Replacements in a minibinder against a lambda replication protein O domain-containing protein

The target is a bacteriophage lambda replication protein O N-terminal domain-containing protein from Gammaproteobacteria.

Target sequence: MARNRAKTKGRGGTPPFFQLTHRLLDLPAYIQLPHTAKSLLIDMARQYNGHNNGDICVTLKVMKKRGWTSNGTMWRALQALIAADLVMQTRQGGLNKCSLYAFTWLAINECGGKLDIAPTKGPPIPLHMHPSLNK

Starting minibinder sequence: SREEERRSRRIYRAFRRGALRLYRRARRRGIDTAEAYARYYAALRALYNRYAPLLPKKWKFKASHLKLEFLMALYEVYEEAQRRQRRRRRR

Predicted complex (target, then binder):
Amino acid sequence: MARNRAKTKGRGGTPPFFQLTHRLLDLPAYIQLPHTAKSLLIDMARQYNGHNNGDICVTLKVMKKRGWTSNGTMWRALQALIAADLVMQTRQGGLNKCSLYAFTWLAINECGGKLDIAPTKGPPIPLHMHPSLNK
Amino acid sequence: SREEERRSRRIYRAFRRGALRLYRRARRRGIDTAEAYARYYAALRALYNRYAPLLPKKWKFKASHLKLEFLMALYEVYEEAQRRQRRRRRR
Repeated sequence: MARNRAKTKGRGGTPPFFQLTHRLLDLPAYIQLPHTAKSLLIDMARQYNGHNNGDICVTLKVMKKRGWTSNGTMWRALQALIAADLVMQTRQGGLNKCSLYAFTWLAINECGGKLDIAPTKGPPIPLHMHPSLNK
Repeated sequence: SREEERRSRRIYRAFRRGALRLYRRARRRGIDTAEAYARYYAALRALYNRYAPLLPKKWKFKASHLKLEFLMALYEVYEEAQRRQRRRRRR
């Protein structure tokens, strides 16, 4: 269901979305991803709200409502995204907390101080500078 | 465990020194093209991959954050060079 966001004065807004630009979709690193990794990227993107890059959780508990049923399959997809330099870890998980992740082509947000790294002013790996663009 | 921490710290410092040398080279030479930036990125990644397998989980995560800091620093070197090129070509 698309979400319409009304401001406090009662006006409706454009439904939230996540932008998948041609520049991203045309990256060799993206094109060469396993299809499960492309699917995982989209399901991770559903958590992004413009202010929480770095606070993306990839656990089966969170992802089962998105159709993920296997930790092994999901973990391999996540590793593919990290190897492709499209996702990076931003918090080391532990017994009572999950690891957290960010998209590398978006600025890393402060995320309420949850992250093990500092926020960034711009993307760690801008799309036009992605290493897969070089032969 | 205490000896493991000292060893891990030494390995981490070696990675940091290598990344700093790479960054200083980039600052001296500038990074004028996307291809040059990609070469510095590849070198930084190769350096990380040399040291990271030798580190326990905690220290590997610390090293990955340091890699990110240096990656951002290299990008700033590239951005500065691009700004200078635009100024020289302006009409």

All structures and binding effects described here are computed, and none has been tested by experiment.

Step 1. L68E replaces Leu68, in the binder's third helix, which packs against the target's Met88 and Pro124. Scoring places its predicted binding below that of the starting design. The variant yields no reliable bound arrangement, so its contacts are unknown. A carboxylate is probably costly to bury against these nonpolar side chains. Leucine stays.

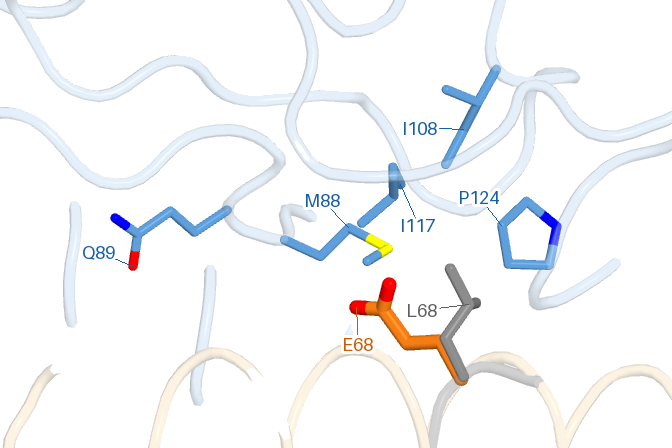
L68E laid onto the earlier design's pose near target Met88 and Pro124, with the old side chain gray, the new one orange and target residues blue. Dashes in these pictures mark polar contacts in a single prediction; the text follows the consensus of the predictions, so the two can differ.

Step 2. R45K changes Arg45 in the binder's second helix, which forms a salt bridge with target Asp85 and a hydrogen bond to the backbone of target Ala83. The variant looks, in the model, like a better binder than the starting design. Lys45 keeps the salt bridge without the hydrogen bond, so the contacts do not explain the gain. R45K is carried forward.

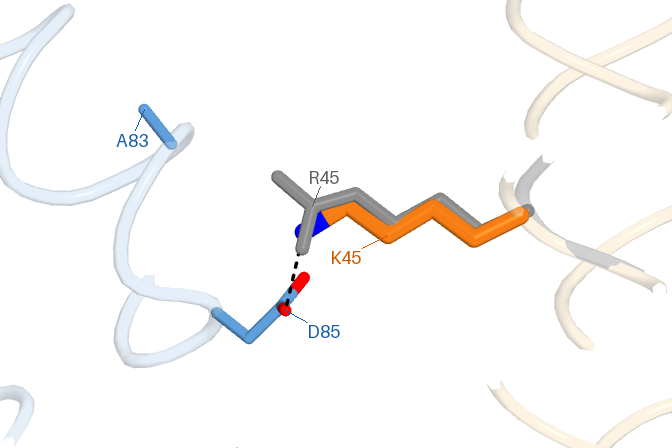
R45K beside target Ala83 and Asp85.

Step 3. H65L alters His65 in the binder's third helix, which now rests against target Ile117. The computed verdict is that it stabilizes binding relative to the best design so far. Leu65 touches both Asp116 and Ile117 of the target, and binder Leu68 also gains contact with Ile117. An aliphatic side chain probably fits against isoleucine better than a polar imidazole does. H65L is kept.

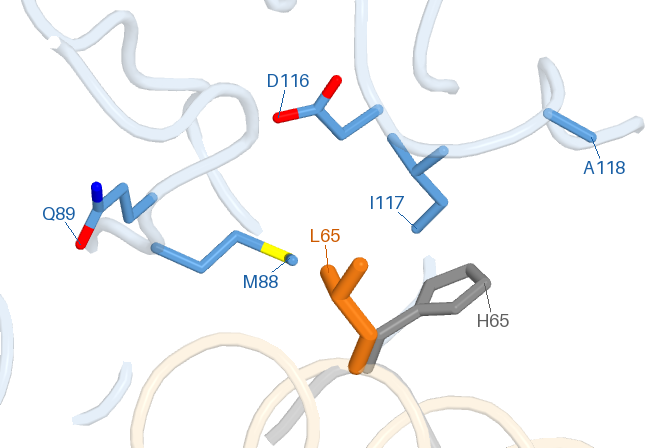
H65L with target Asp116 and Ile117.

Step 4. F61M replaces Phe61 in the binder's third helix, whose ring lies against target Gln89, Thr90, Arg91, Gln92 and Asp116. We would expect this variant to bind much more weakly than the best design so far. Met61 loses Gln92, and the binder shifts, exchanging several contacts elsewhere. A flat, rigid ring may hold the binder against this stretch of strand and loop in a way that a flexible chain cannot. Phe61 remains.

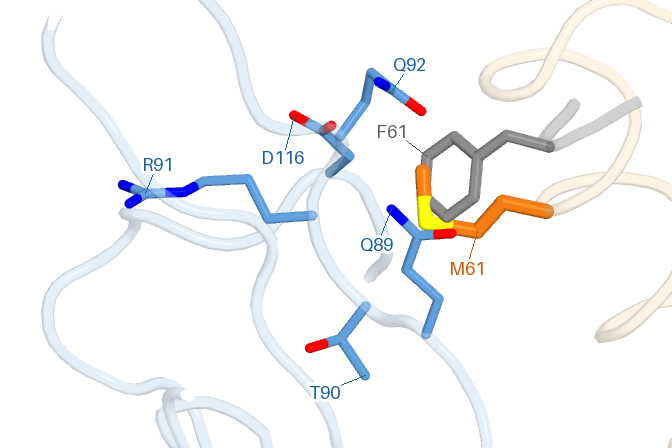
F61M against target Gln89 through Gln92 and Asp116.

Step 5. A34Q lengthens Ala34 in the binder's second helix, which only grazes target Met129 and Asn134. Scored against the target, the variant shows a predicted gain in affinity over the best design so far. Gln34 packs against Met129 and forms a hydrogen bond to the backbone of target His128. Its length and amide group probably let it engage a loop that alanine hardly reaches. A34Q is carried forward.

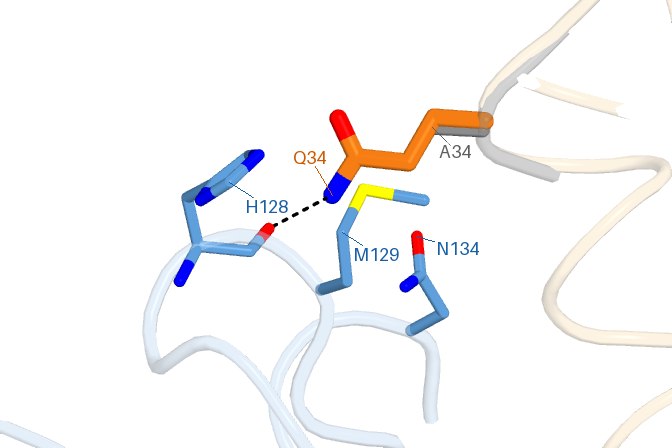
A34Q near target His128, Met129 and Asn134.

Step 6. Y78R replaces Tyr78 in the binder's third helix, another neighbor of target Met129. The modeled variant engages the target far less strongly than the best design so far. Arg78 still touches Met129, so the contacts alone do not account for the drop. Aromatic rings pair well with methionine sulfur, and a flexible, charged chain may be a poor substitute. Tyr78 is retained.

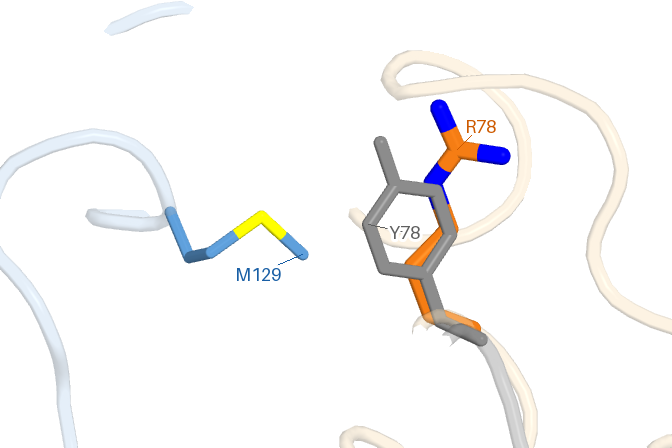
Y78R beside target Met129.

Step 7. M72I changes Met72 in the binder's third helix, which packs against target Thr120 and Pro124. Scoring places its predicted binding below that of the best design so far. Ile72 loses Pro124 and only brushes Thr120. Although also hydrophobic, isoleucine is shorter and branches near the backbone, so it probably lacks the reach required. Met72 stays.

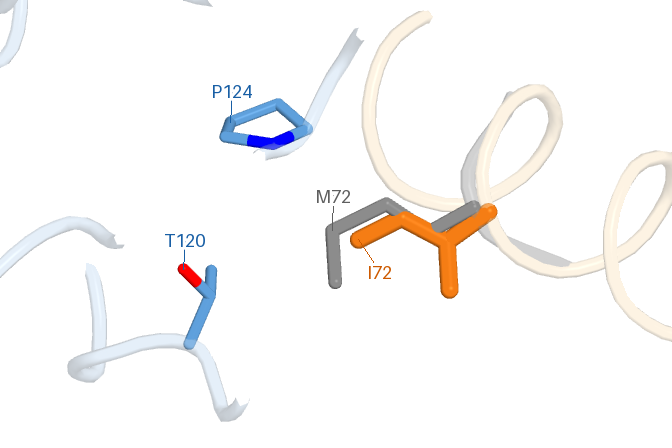
M72I with target Thr120 and Pro124.

Step 8. Y75E replaces Tyr75 in the binder's third helix, which lies against target Pro126 and Met129. The variant looks like a worse binder than the best design so far, by prediction. Glu75 keeps Met129 but loses Pro126. Nearby contacts rearrange, and binder Glu79 gains a hydrogen bond to target His128, which evidently does not compensate. The proline and methionine probably favor a ring over a carboxylate. The replacement is dropped.

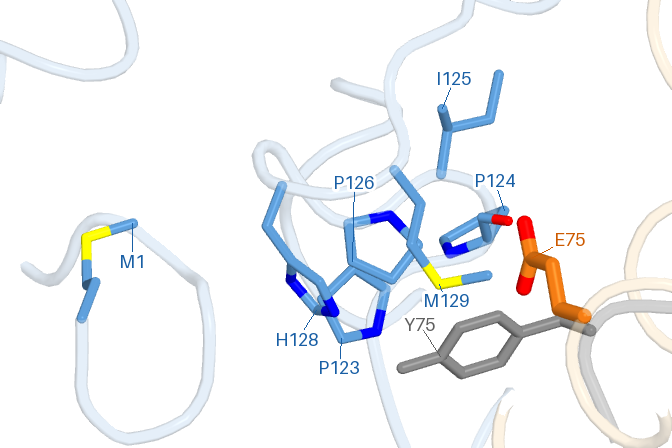
Y75E near target Pro126, His128 and Met129.

Step 9. F61R returns to binder Phe61, which spans target Gln89 through Gln92 and Asp116. The computed verdict is a large destabilization of binding relative to the best design so far. The model cannot place this variant on the target with confidence. Arginine could in principle pair with Asp116, but it would also approach the like-charged Arg91. Together with F61M, this suggests that the ring's shape matters. Phe61 is kept.

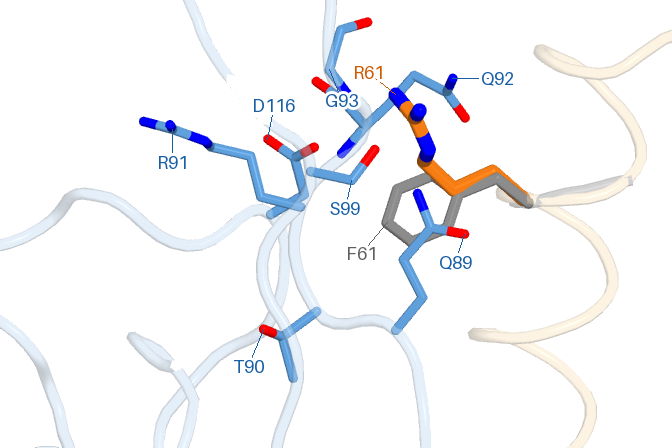
F61R laid onto the earlier design's pose near target Gln89 through Gly93 and Asp116.

Step 10. Y37L changes Tyr37 in the binder's second helix, which packs against target Met129. We would expect much weaker binding than with the best design so far. Leu37 still contacts Met129. Elsewhere, binder Met72 loses target Pro124, and binder Lys67 gains a salt bridge to target Asp85. Hydrophobicity alone seems insufficient here, perhaps because leucine covers the methionine less well. Tyr37 remains.

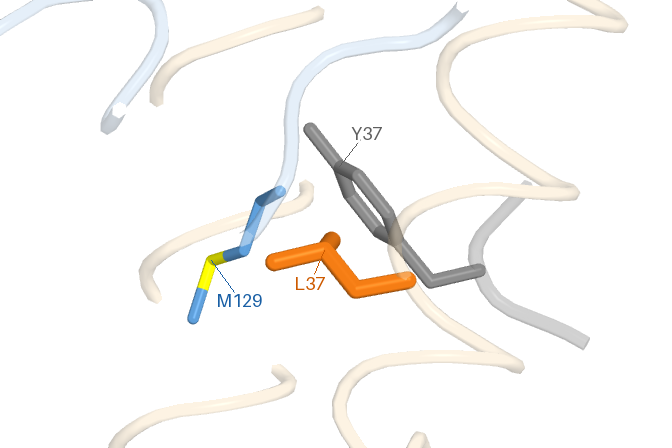
Y37L beside target Met129.

Step 11. Y37N puts a small polar residue in place of the same tyrosine next to target Met129. Scored against the target, it shows a large predicted loss in affinity relative to the best design so far. Asn37 also touches Met129, and binder Met72 again loses target Pro124. Since polar and nonpolar replacements both fare badly, tyrosine's size or aromatic face is probably what counts. Tyr37 is again retained.

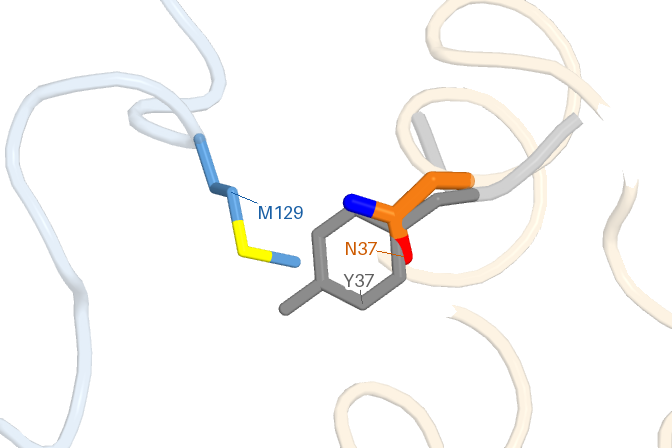
Y37N beside target Met129.

Step 12. A38D adds a charge at Ala38 in the binder's second helix, which touches target Asn134. The modeled variant engages the target about as strongly as the best design so far. Asp38 keeps that contact and adds none. Next to a polar residue near the end of the target chain, the carboxylate may remain hydrated at little cost. Ala38 stays.

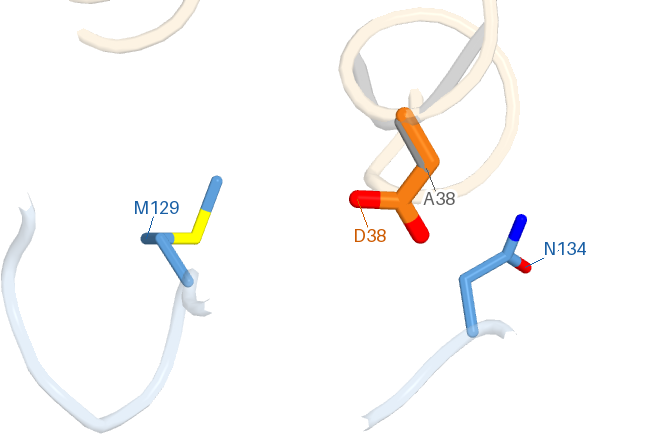
A38D near target Met129 and Asn134.

Step 13. Y41L replaces Tyr41 in the binder's second helix, which hydrogen-bonds to target Asp85 and packs against it, Ile125 and Pro131. Scoring places its predicted binding far below that of the best design so far. Leu41 keeps Pro131 and gains target Met129, but loses Asp85 and Ile125. Binder Lys67 pairs with Asp85 without rescuing the variant. Leucine probably lacks both the reach and the hydroxyl this site favors, and it is not kept.

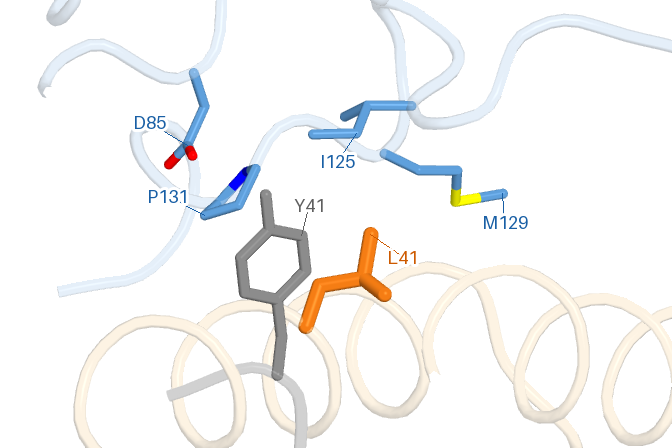
Y41L among target Asp85, Ile125, Met129 and Pro131.

Step 14. L65A trims binder Leu65, which contacts target Asp116 and Ile117. In the model, the variant looks like a worse binder than the best design so far. Ala65 scarcely reaches Ile117, and binder Lys57, Leu68 and Met72 lose their contacts with target Gln92, Ile117 and Pro124, respectively. With H65L, this suggests that the position needs bulk as well as nonpolar character. Leu65 remains.

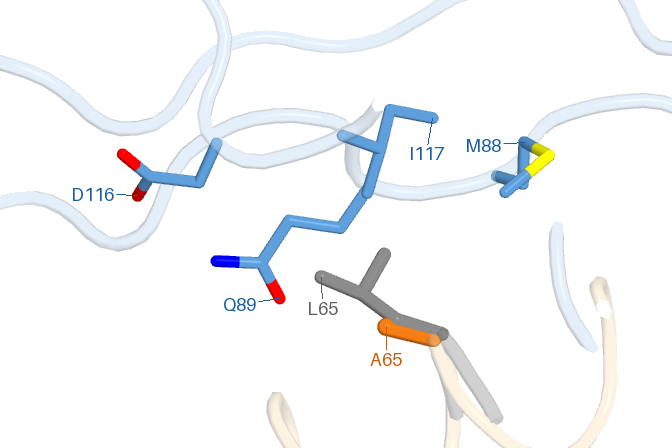
L65A with target Asp116 and Ile117.

Step 15. Y41M revisits binder Tyr41, the partner of target Asp85, Ile125 and Pro131. The computed verdict is that it strongly destabilizes binding compared with the best design so far. Met41 retains only Pro131. As with leucine, the hydrogen bond and the ring's packing disappear together, so either or both may explain the loss. Tyr41 stays.

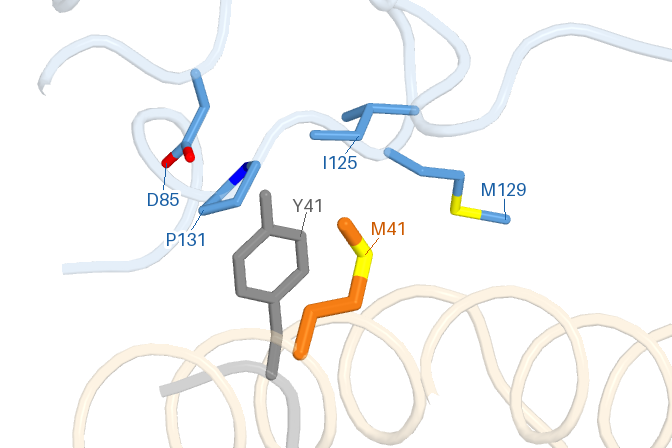
Y41M among target Asp85, Ile125, Met129 and Pro131.

Step 16. L68Y enlarges binder Leu68, which now packs against target Met88, Ile117 and Pro124. We would expect stronger binding than with the best design so far. Tyr68 keeps Met88, exchanges the other two for target Thr104 and Ile125, and hydrogen-bonds to target Asp85. Binder Lys67 also forms a salt bridge with Asp85, although it does so in several weaker variants too. Unlike the glutamate in step 1, tyrosine probably preserves nonpolar packing while offering the aspartate a hydrogen-bond donor. L68Y is kept.

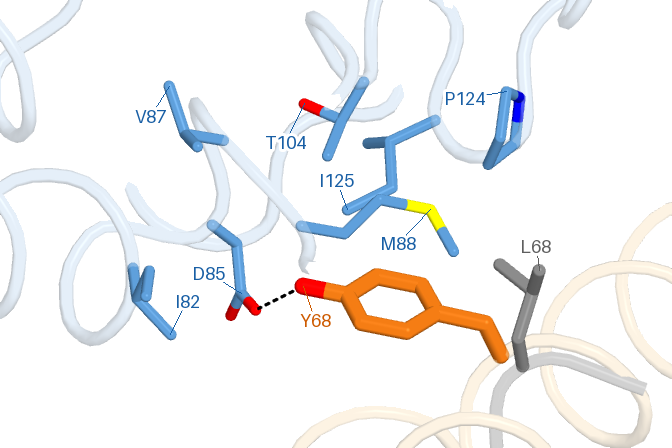
L68Y with target Asp85, Met88, Thr104 and Ile125.

The best design overall carries A34Q+R45K+H65L+L68Y. It is predicted to bind far better than the starting design, and its interface is modeled with confidence.

Final sequence: SREEERRSRRIYRAFRRGALRLYRRARRRGIDTQEAYARYYAALKALYNRYAPLLPKKWKFKASLLKYEFLMALYEVYEEAQRRQRRRRRR

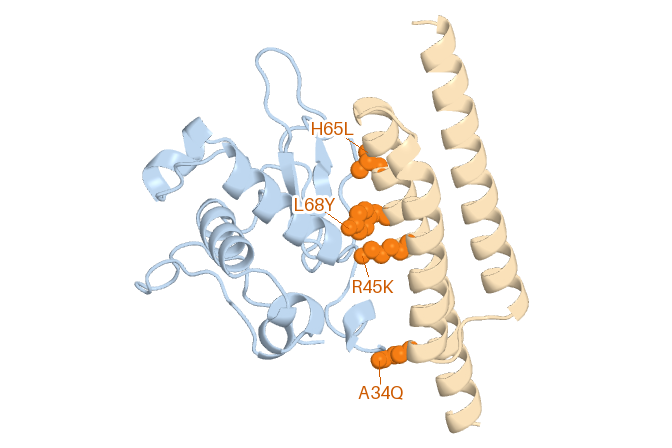
The final complex, with the target pale blue, the binder pale orange and the side chains that differ from the start shown as orange spheres.

The predictions favor a binder that presents aromatic rings along two helices: Phe61 across target Gln89 through Gln92, and Tyr37, Tyr75 and Tyr78 around target Met129. They also favor surrounding target Asp85 with donors and positive charge. In the final model, binder Tyr41 and Tyr68 hydrogen-bond to it while packing against target Ile125, and binder Lys45 and Lys67 supply salt bridges.

Elsewhere, the models prefer side chains with enough reach: binder Leu65 for target Ile117, Met72 for target Thr120 and Pro124, and Gln34 for the loop bearing target Met129. Binder position 38 accepts alanine or aspartate. The changes they disfavor are removing the rings at binder positions 37, 41, 61, 75 and 78, shortening 65 or 72, and placing a charge at 61, 68, 75 or 78.